Substitutions in an antibody Fv against a putative LuxR family regulator

The target was a putative LuxR family transcriptional regulator from Actinomycetes, possibly a single domain of it: MSTLNPRELEVLAHLTVGKRNKAIASELGISESTVKFHVASVLQKLDVTNRGEAGAIGIRAGISPDATRVTVAHR

The starting Fv, numbered sequentially along each chain: VH: QVQLVQSGAEVKKPGASVKVSCKASGYTLTDYNTGWFRQAPGQGLEWIGDINPQLGTTNYNEIFKGKATMTADTSTNTAYMELSSLRSEDTAVYYCSRIDLDNLLDYWGQGTLVTVSS VL: DIQMTQRPDSLSASVGDRVTMSCKSSQSLLNTEANINNLTWYQQKPGQPPKLLIYWGSNRASGVPDRFSGSGSGTDFTFTISSLQPEDIATYYCQNYHGGKWTFGQGTKVEIK

A model of the two together, with the target as the first chain:
């Protein structure tokens, strides 16, 4: 819950639902290498060692792809 | 055109506070994090902190915790940084910068000179 | 924490000269899975804010002239101006972003002789 940027929050949202890097890259329109870089940044900022732990933190914080989309659509 | 326009120069006495504004245009403030940096005369760049304006979350350089306070007003598309208990060593140019989605500092404000003198 | 050391502190060169400067970090800046070095170069002209020139060690930012380049990996990085122009008078900074922390080198000042 450090200062994740909006892209890192999107990456975290996908980690909460177990998406793999290729699927995240396709969803965000960026390379897999860039996704790996963002995943590393998320793990470092959350002070965790694996994406499963990051996903658990995201779930507990109420972060999800559906919640993000629903919030934007209702505006 | 992306632009960050900061408030004007300030002259303060030791012990006072200063609040620097950073108005964003050409983008929505909540789409990016904003970083704050300073540069003392003739010196290098020093990180103060950064803010996610969407969530209101902040991250401070340890040496600025309790001294700097970052906020954002999304209705005016403006970020703020307040520095308290000013000392002469706080004399510097203060910068805001947009942090892009790859964590690069791609646009910078023009800087705000804060002079602290007795 | 990561320390960033630039060399030299300053240099003076003639228009048209090739100019190089180094940035060394106390820890590797290479993300081995992504194959990306988290090392950025900025130009700061007198009286101006910094301007991003090179990211991820060697990628030029949009609109940056091709006389500017970056190379190196891990702990040792080089910034090069292939043919120095009068408008290149500036201080150049390397910078790393890691674990939510922003670290700058002390800068290399470039002057025209």
């Amino acid at each position: 819950m450090s200062t994740l940027n909006p892209r890192e929050l999107e990456v975290l949202a996908h980690l909460t639902v177990g998406k793999r890097n290729k699927a995240i890259a396709s969803e965000l329109g960026i390379s897999e290498s860039t996704v790996k870089f963002h995943v590393a940044s998320v793990l470092q900022k959350l002070d965790v060692t694996n994406r499963g732990e990051a996903g658990a933190i995201g779930i507990r914080a109420g972060i999800s792809p559906d919640a993000t989309r629903v919030t934007v659509a209702h505006r | 055109q992306v632009q960050l326009v900061q408030s004007g120069a300030e002259v303060k006495k030791p012990g006072a506070s200063v609040k620097v504004s950073c108005k964003a245009s050409g983008y929505t403030l909540t789409d990016y994090n904003t970083g704050w940096f300073r540069q003392a005369p003739g010196q290098g760049l020093e990180w103060i902190g950064d803010i996610n304006p969407q969530l209101g979350t902040t991250n401070y350089n340890e040496i600025f915790k309790g001294k700097a306070t970052m906020t954002a007003d999304t209705s005016t598309n403006t970020a703020y940084m307040e520095l308290s208990s000013l000392r002469s060593e706080d004399t510097a140019v203060y910068y805001c910068s947009r942090i892009d989605l790859d964590n690069l500092l791609d646009y910078w404000g023009q800087g705000t000179l804060v002079t602290v003198s007795s | 924490d990561i320390q960033m050391t630039q060399r030299p502190d300053s240099l003076s060169a003639s228009v048209g000269d090739r100019v190089t400067m180094s940035c060394k970090s106390s820890q590797s800046l290479l993300n081995t899975e992504a194959n990306i070095n988290n090392l950025t170069w900025y130009q700061q002209k007198p009286g101006q804010p910094p301007k991003l020139l090179i990211y991820w060690g060697s990628n030029r930012a949009s609109g940056v002239p091709d006389r500017f380049s970056g190379s190196g990996s891990g702990t040792d990085f080089t910034f090069t101006i292939s043919s120095l122009q009068p408008e290149d008078i500036a201080t150049y900074y390397c910078q790393n972003y890691h674990g939510g922390k922003w670290t700058f080198g002390q800068g290399t000042k470039v002057e025209i002789k």

Nothing was tested at the bench, and all structures and effects on binding are a model's predictions.

The first variant was heavy N33G, in CDR-H1, where Asn33 hydrogen-bonded to the backbone of target Leu4 and lay against target Asn5. The modelled interface deteriorated sharply. No reliable binding pose emerged. Glycine has no side chain to make that bond, which suggested that the asparagine helped anchor the target's N-terminal loop.

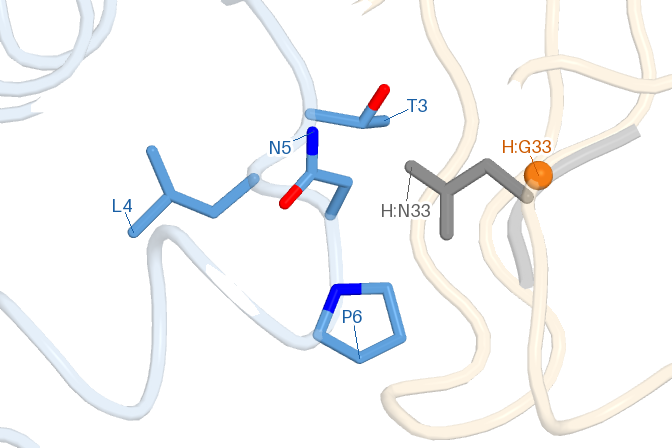
Heavy N33G with target Thr3, Leu4, Asn5 and Pro6, with the old side chain gray, the new one orange and the target blue. In every panel, a dashed line is a polar contact in that particular model; the text goes by what most predictions agree on, which may be fewer bonds.

Heavy D31S was paired with light N38V. Asp31 in CDR-H1 grazed target Pro6, and Asn38 in CDR-L1 rested on target Phe37. The pair outperformed the start in silico and became the working design. Ser31 and Val38 only brushed those same residues, and light Ala34 lost contact with target Lys36. Shedding a charge and an amide beside nonpolar rings may have helped, but the contacts explained little and neither substitution was isolated.

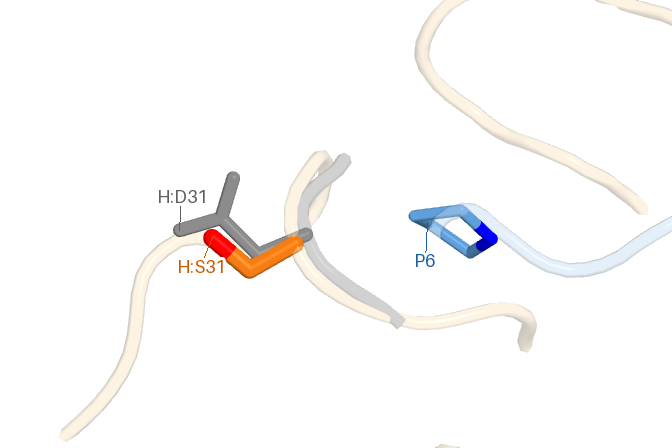
Heavy D31S beside target Pro6.

Heavy N52W came with light E33D. Asn52 in CDR-H2 hydrogen-bonded to the backbone of target Leu4, while Glu33 in CDR-L1 scarcely reached target Lys36. This variant underperformed the working design by a wide margin in silico. Trp52 settled against target Pro6 and Leu9, heavy Leu55 lost its hold on Leu9, and Asp33 remained peripheral. Light His98 gained contact with target Gln44. Trading a backbone bond for bulk was the likelier cause, though untested alone.

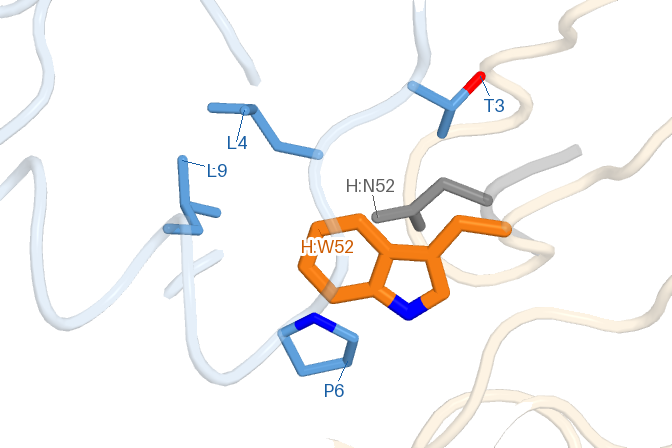
Heavy N52W with target Thr3, Leu4, Pro6 and Leu9.

Another variant combined heavy N59R and light H98N. Asn59 in CDR-H2 lay against target Ser2 and Thr3, and His98 in CDR-L3 skimmed target Gln44. The modelled interface deteriorated. Arg59 nevertheless hydrogen-bonded to Thr3, and Asn98 to Gln44. Exposed bonds like these may gain little over bonds to water, but the contacts did not account for the decline.

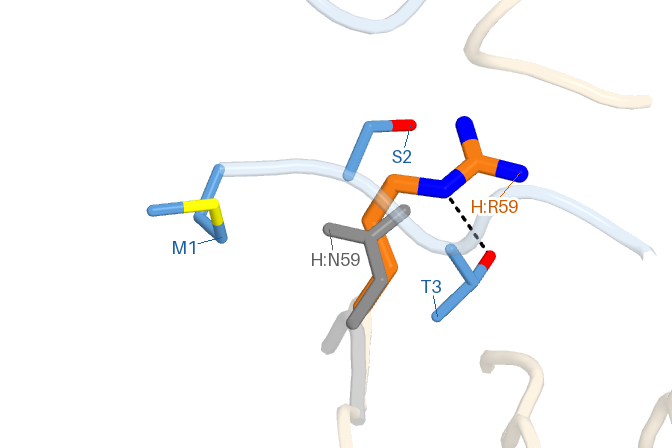
Heavy N59R with target Met1, Ser2 and Thr3.

Heavy T57I and light G99D followed. Thr57 in CDR-H2 made marginal contact with target Thr3 and Val72, while the backbone of Gly99 in CDR-L3 hydrogen-bonded to target Ser2 and Gln44. In silico, the pair underperformed badly. Ile57 just reached Thr3, and Asp99 kept only the Ser2 bond. Glycine may allow a loop shape that aspartate disfavors, although a share for T57I could not be excluded.

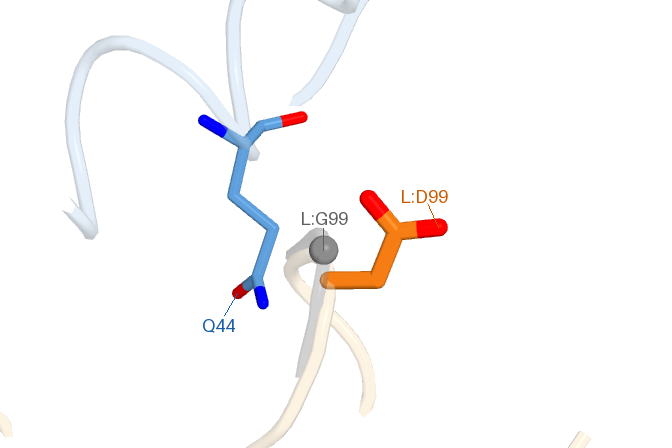
Light G99D beside target Gln44.

Heavy S31W and Y32I replaced neighbors in CDR-H1, both at the fringe of target Pro6. The variant underperformed in silico. Both new residues stayed at that fringe, with Trp31 also brushing target Thr71. The added hydrophobic surface apparently found nowhere to bury itself.

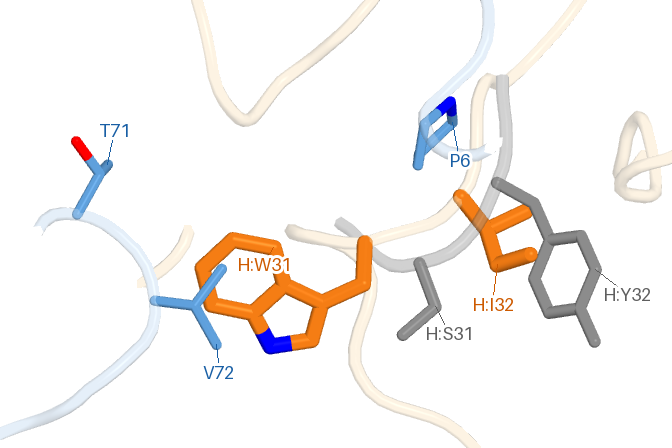
Heavy S31W and Y32I with target Pro6, Thr71 and Val72.

Heavy T58P was tried with heavy N103Y. Thr58 in CDR-H2 grazed target Met1 and Thr3, and Asn103 in CDR-H3 hydrogen-bonded to target Asn5, Glu8 and Lys45. A large deterioration of the modelled interface followed. Pro58 made no lasting contact, and Tyr103 bonded to Glu8 and Lys45 but not Asn5. Despite new contacts elsewhere, heavy Asn33 lost target Leu4 and Asn5, and heavy Asp50 lost target Thr3. Either the larger ring or the rigid proline could have unseated the N-terminal loop.

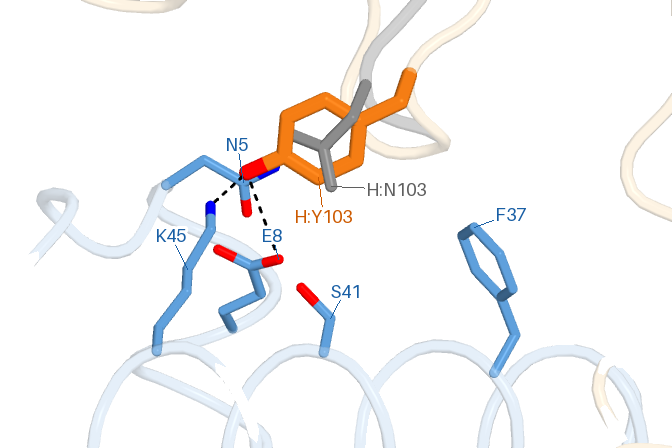
Heavy N103Y with target Asn5, Glu8, Phe37, Ser41 and Lys45.

Heavy N33F replaced the asparagine that bonded to the target Leu4 backbone and touched target Asn5. It underperformed severely in silico. Phe33 lay across target Thr3, Leu4 and Asn5, but the pose shifted, and heavy Asp50, Asn52 and Leu55 lost their respective contacts with Thr3, Leu4 and Leu9. Like glycine, phenylalanine cannot supply the side-chain bond, and its bulk probably displaced the loop too.

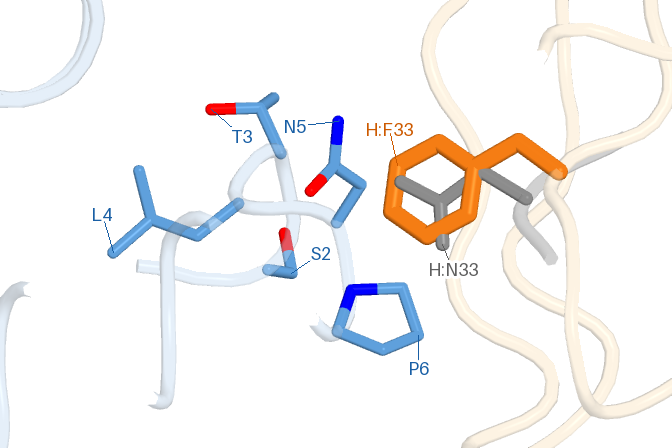
Heavy N33F with target Ser2 through Pro6.

Heavy S31N accompanied heavy L101H. Ser31 skimmed target Pro6, while Leu101 in CDR-H3 covered target Pro6 and Arg7 and bonded through its backbone to target Asn5. The modelled interface deteriorated. Asn31 remained marginal, and His101 kept the bond and the Arg7 contact but left Pro6. Leucine plausibly suited the nonpolar proline ring better, though the pairing left this uncertain.

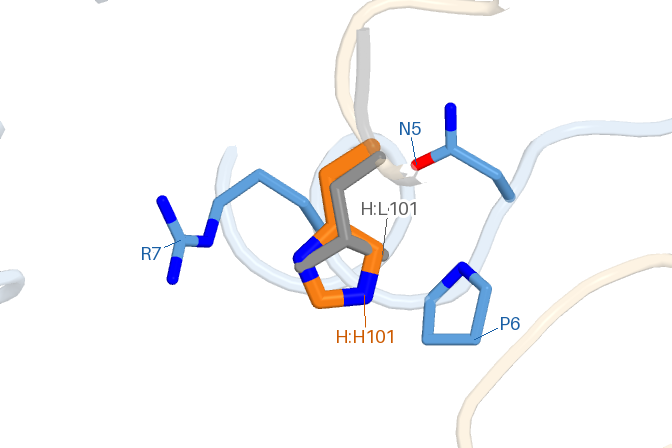
Heavy L101H with target Asn5, Pro6 and Arg7.

Light N31I changed a CDR-L1 residue that leaned on target Phe37. The modelled interface improved, and the substitution joined the working design. Ile31 reached target Ala40 as well as Phe37. Light Ala34 and His98 gained contacts with target Lys36 and Gln44, respectively, while heavy Asn59 slipped off target Thr3. A branched hydrocarbon probably covered this nonpolar face of the helix better than an amide.

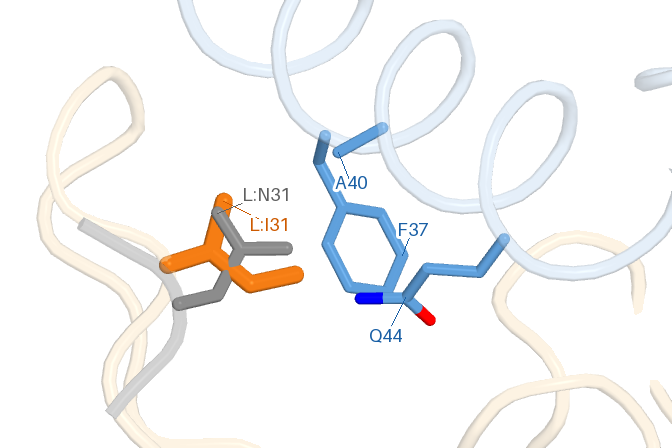
Light N31I with target Phe37, Ala40 and Gln44.

Heavy N33W again altered the residue holding the target Leu4 backbone and Asn5. Here the modelled interface deteriorated greatly. Trp33 met target Ser2, Thr3 and Asn5 in a shifted pose, and bonds from heavy Asn52, heavy Asn59 and light Gly99 to the N-terminal loop disappeared. With glycine and both aromatics faring poorly, the site seemed to need a compact hydrogen-bonding side chain.

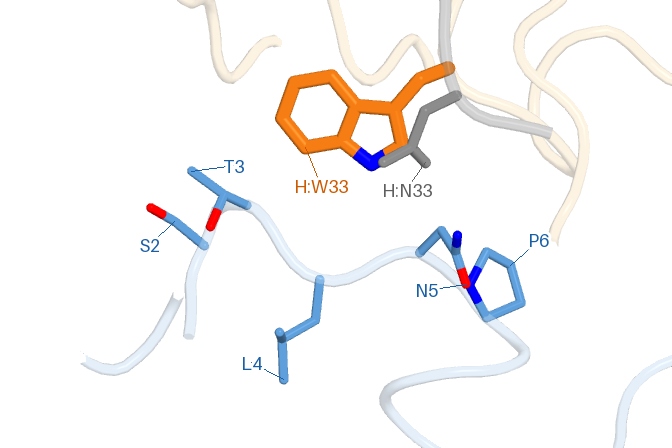
Heavy N33W with target Ser2 through Pro6.

Light Y97E, in CDR-L3, removed a tyrosine that both hydrogen-bonded to and lay against target Lys45. It outperformed the working design in silico and was carried forward. Glu97 only grazed target Ser41 and Lys45, and heavy Asn59 regained target Thr3. A negative charge near the lysine may have been favorable, but no salt bridge appeared and the direct contacts did not explain the gain.

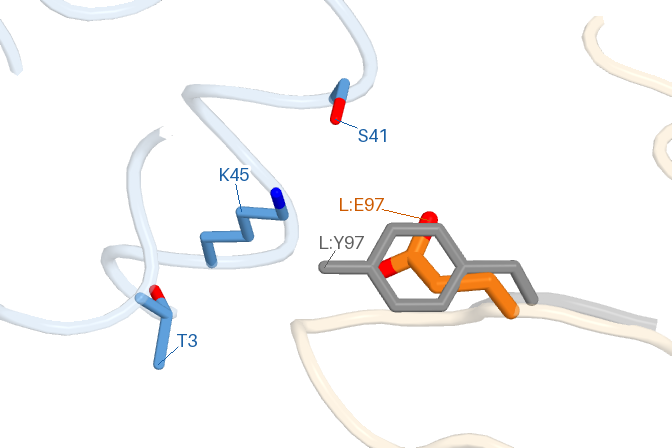
Light Y97E with target Thr3, Ser41 and Lys45.

Light G100H put a side chain at a CDR-L3 position that hardly touched target Lys45. The variant underperformed in silico. Yet His100 pressed against Lys45 and bonded to target Ser2, and heavy Asp50 and Asp102 gained bonds to target Thr3 and His38, respectively. The contacts offered no reason, though losing glycine's flexibility might have strained the loop.

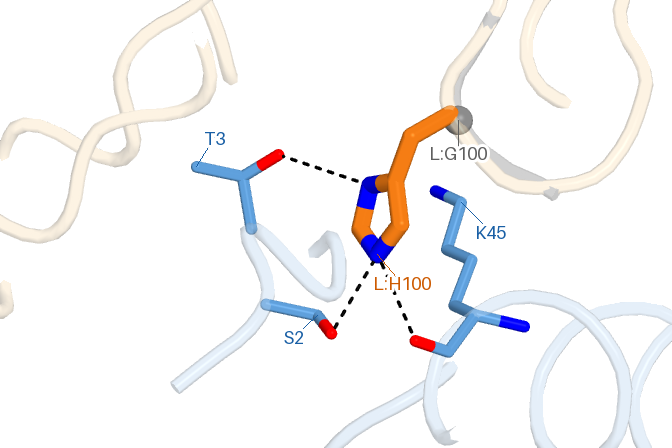
Light G100H with target Ser2, Thr3 and Lys45.

Light H98Y exchanged the ring resting on target Gln44. The modelled interface held about level, and histidine was retained. Tyr98 made the same contact, suggesting that either flat ring would serve.

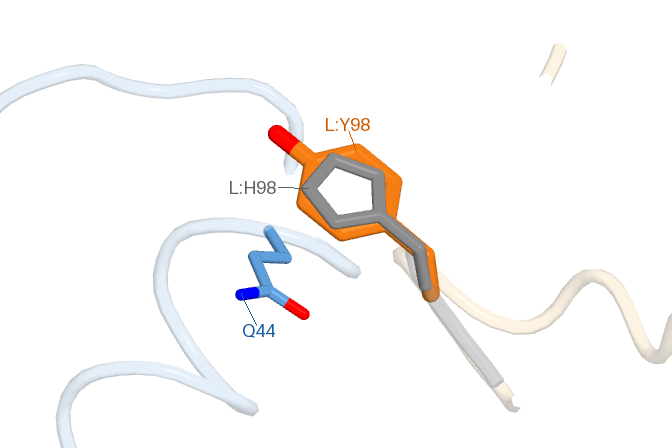
Light H98Y beside target Gln44.

Light A34L enlarged a CDR-L1 residue lying against target Lys36 and Phe37. It roughly matched the working design in silico and was not adopted. Leu34 touched the same residues, while heavy Asp102 gained target Phe37 and heavy Leu101 lost target Pro6. Alanine apparently sufficed.

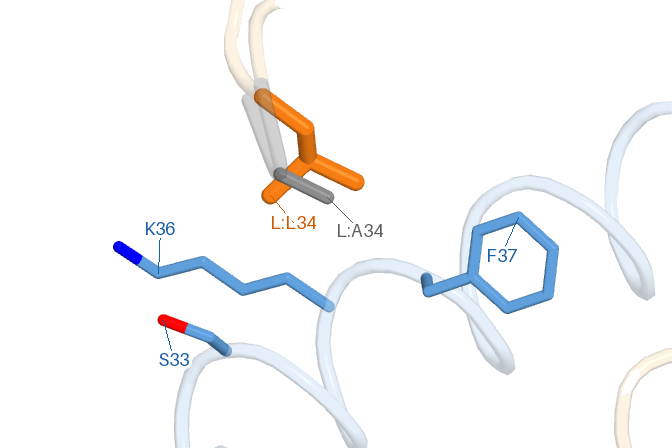
Light A34L with target Ser33, Lys36 and Phe37.

Heavy N59S shortened the side chain lying against target Thr3. The modelled interface was essentially unchanged in quality, so asparagine stayed. Ser59 formed side-chain and backbone hydrogen bonds with Thr3, joined by the backbone of heavy Thr58. As with arginine here, extra bonding brought no evident advantage, perhaps because it merely replaced water.

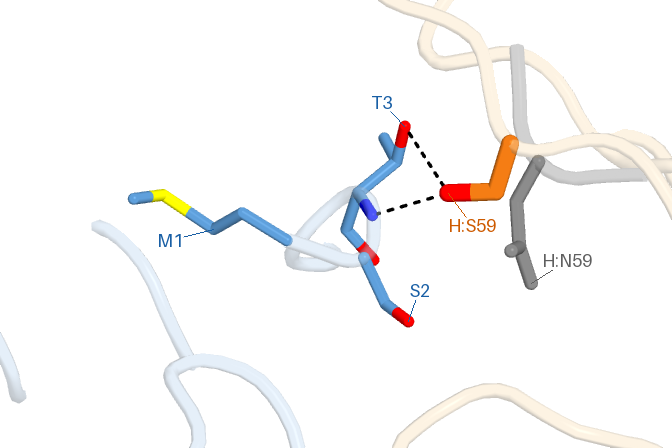
Heavy N59S with target Met1, Ser2 and Thr3.

The best design carried heavy D31S and light N31I, N38V and Y97E. It far outperformed the start in silico, with a confidently predicted interface: VH: QVQLVQSGAEVKKPGASVKVSCKASGYTLTSYNTGWFRQAPGQGLEWIGDINPQLGTTNYNEIFKGKATMTADTSTNTAYMELSSLRSEDTAVYYCSRIDLDNLLDYWGQGTLVTVSS VL: DIQMTQRPDSLSASVGDRVTMSCKSSQSLLITEANINVLTWYQQKPGQPPKLLIYWGSNRASGVPDRFSGSGSGTDFTFTISSLQPEDIATYYCQNEHGGKWTFGQGTKVEIK

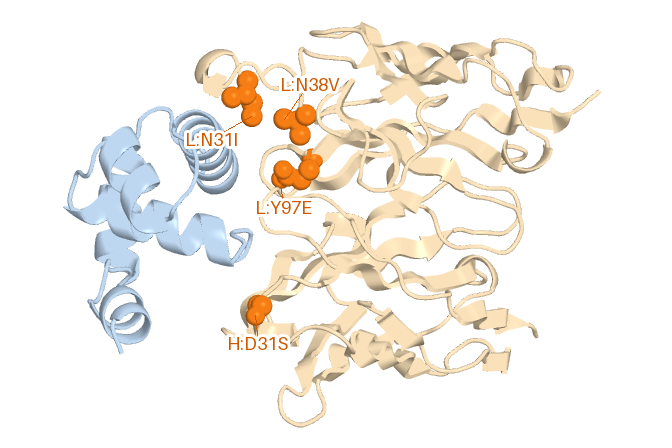
The final complex, with the target pale blue, the binder pale orange and the side chains that differ from the start as orange spheres.

The predictions favored a binder with a precise polar fit to the target's N-terminal region and nonpolar cover over its Phe37 helix. On the heavy chain, that meant asparagine at 33 for the target Leu4 backbone, asparagine at 103 for target Asn5, Glu8, Ser41 and Lys45, and leucines at 55 and 101 for target Leu9 and Pro6. Only position 33 among these was varied alone. On the light chain, Ile31, Ala34, Ile36 and Trp56 surrounded target Phe37, with a hydrophobic side chain preferred at 31. A flat ring at 98 suited target Gln44, and glutamate was favored over tyrosine at 97, near target Lys45.

The predictions disfavored glycine or aromatics at heavy 33 and histidine at light 100. Less certainly, since those substitutions came in pairs, they argued against bulky rings at heavy 52 and 103 and against replacing light Gly99. Added hydrogen bonds at the rim were no dependable route to better predicted binding.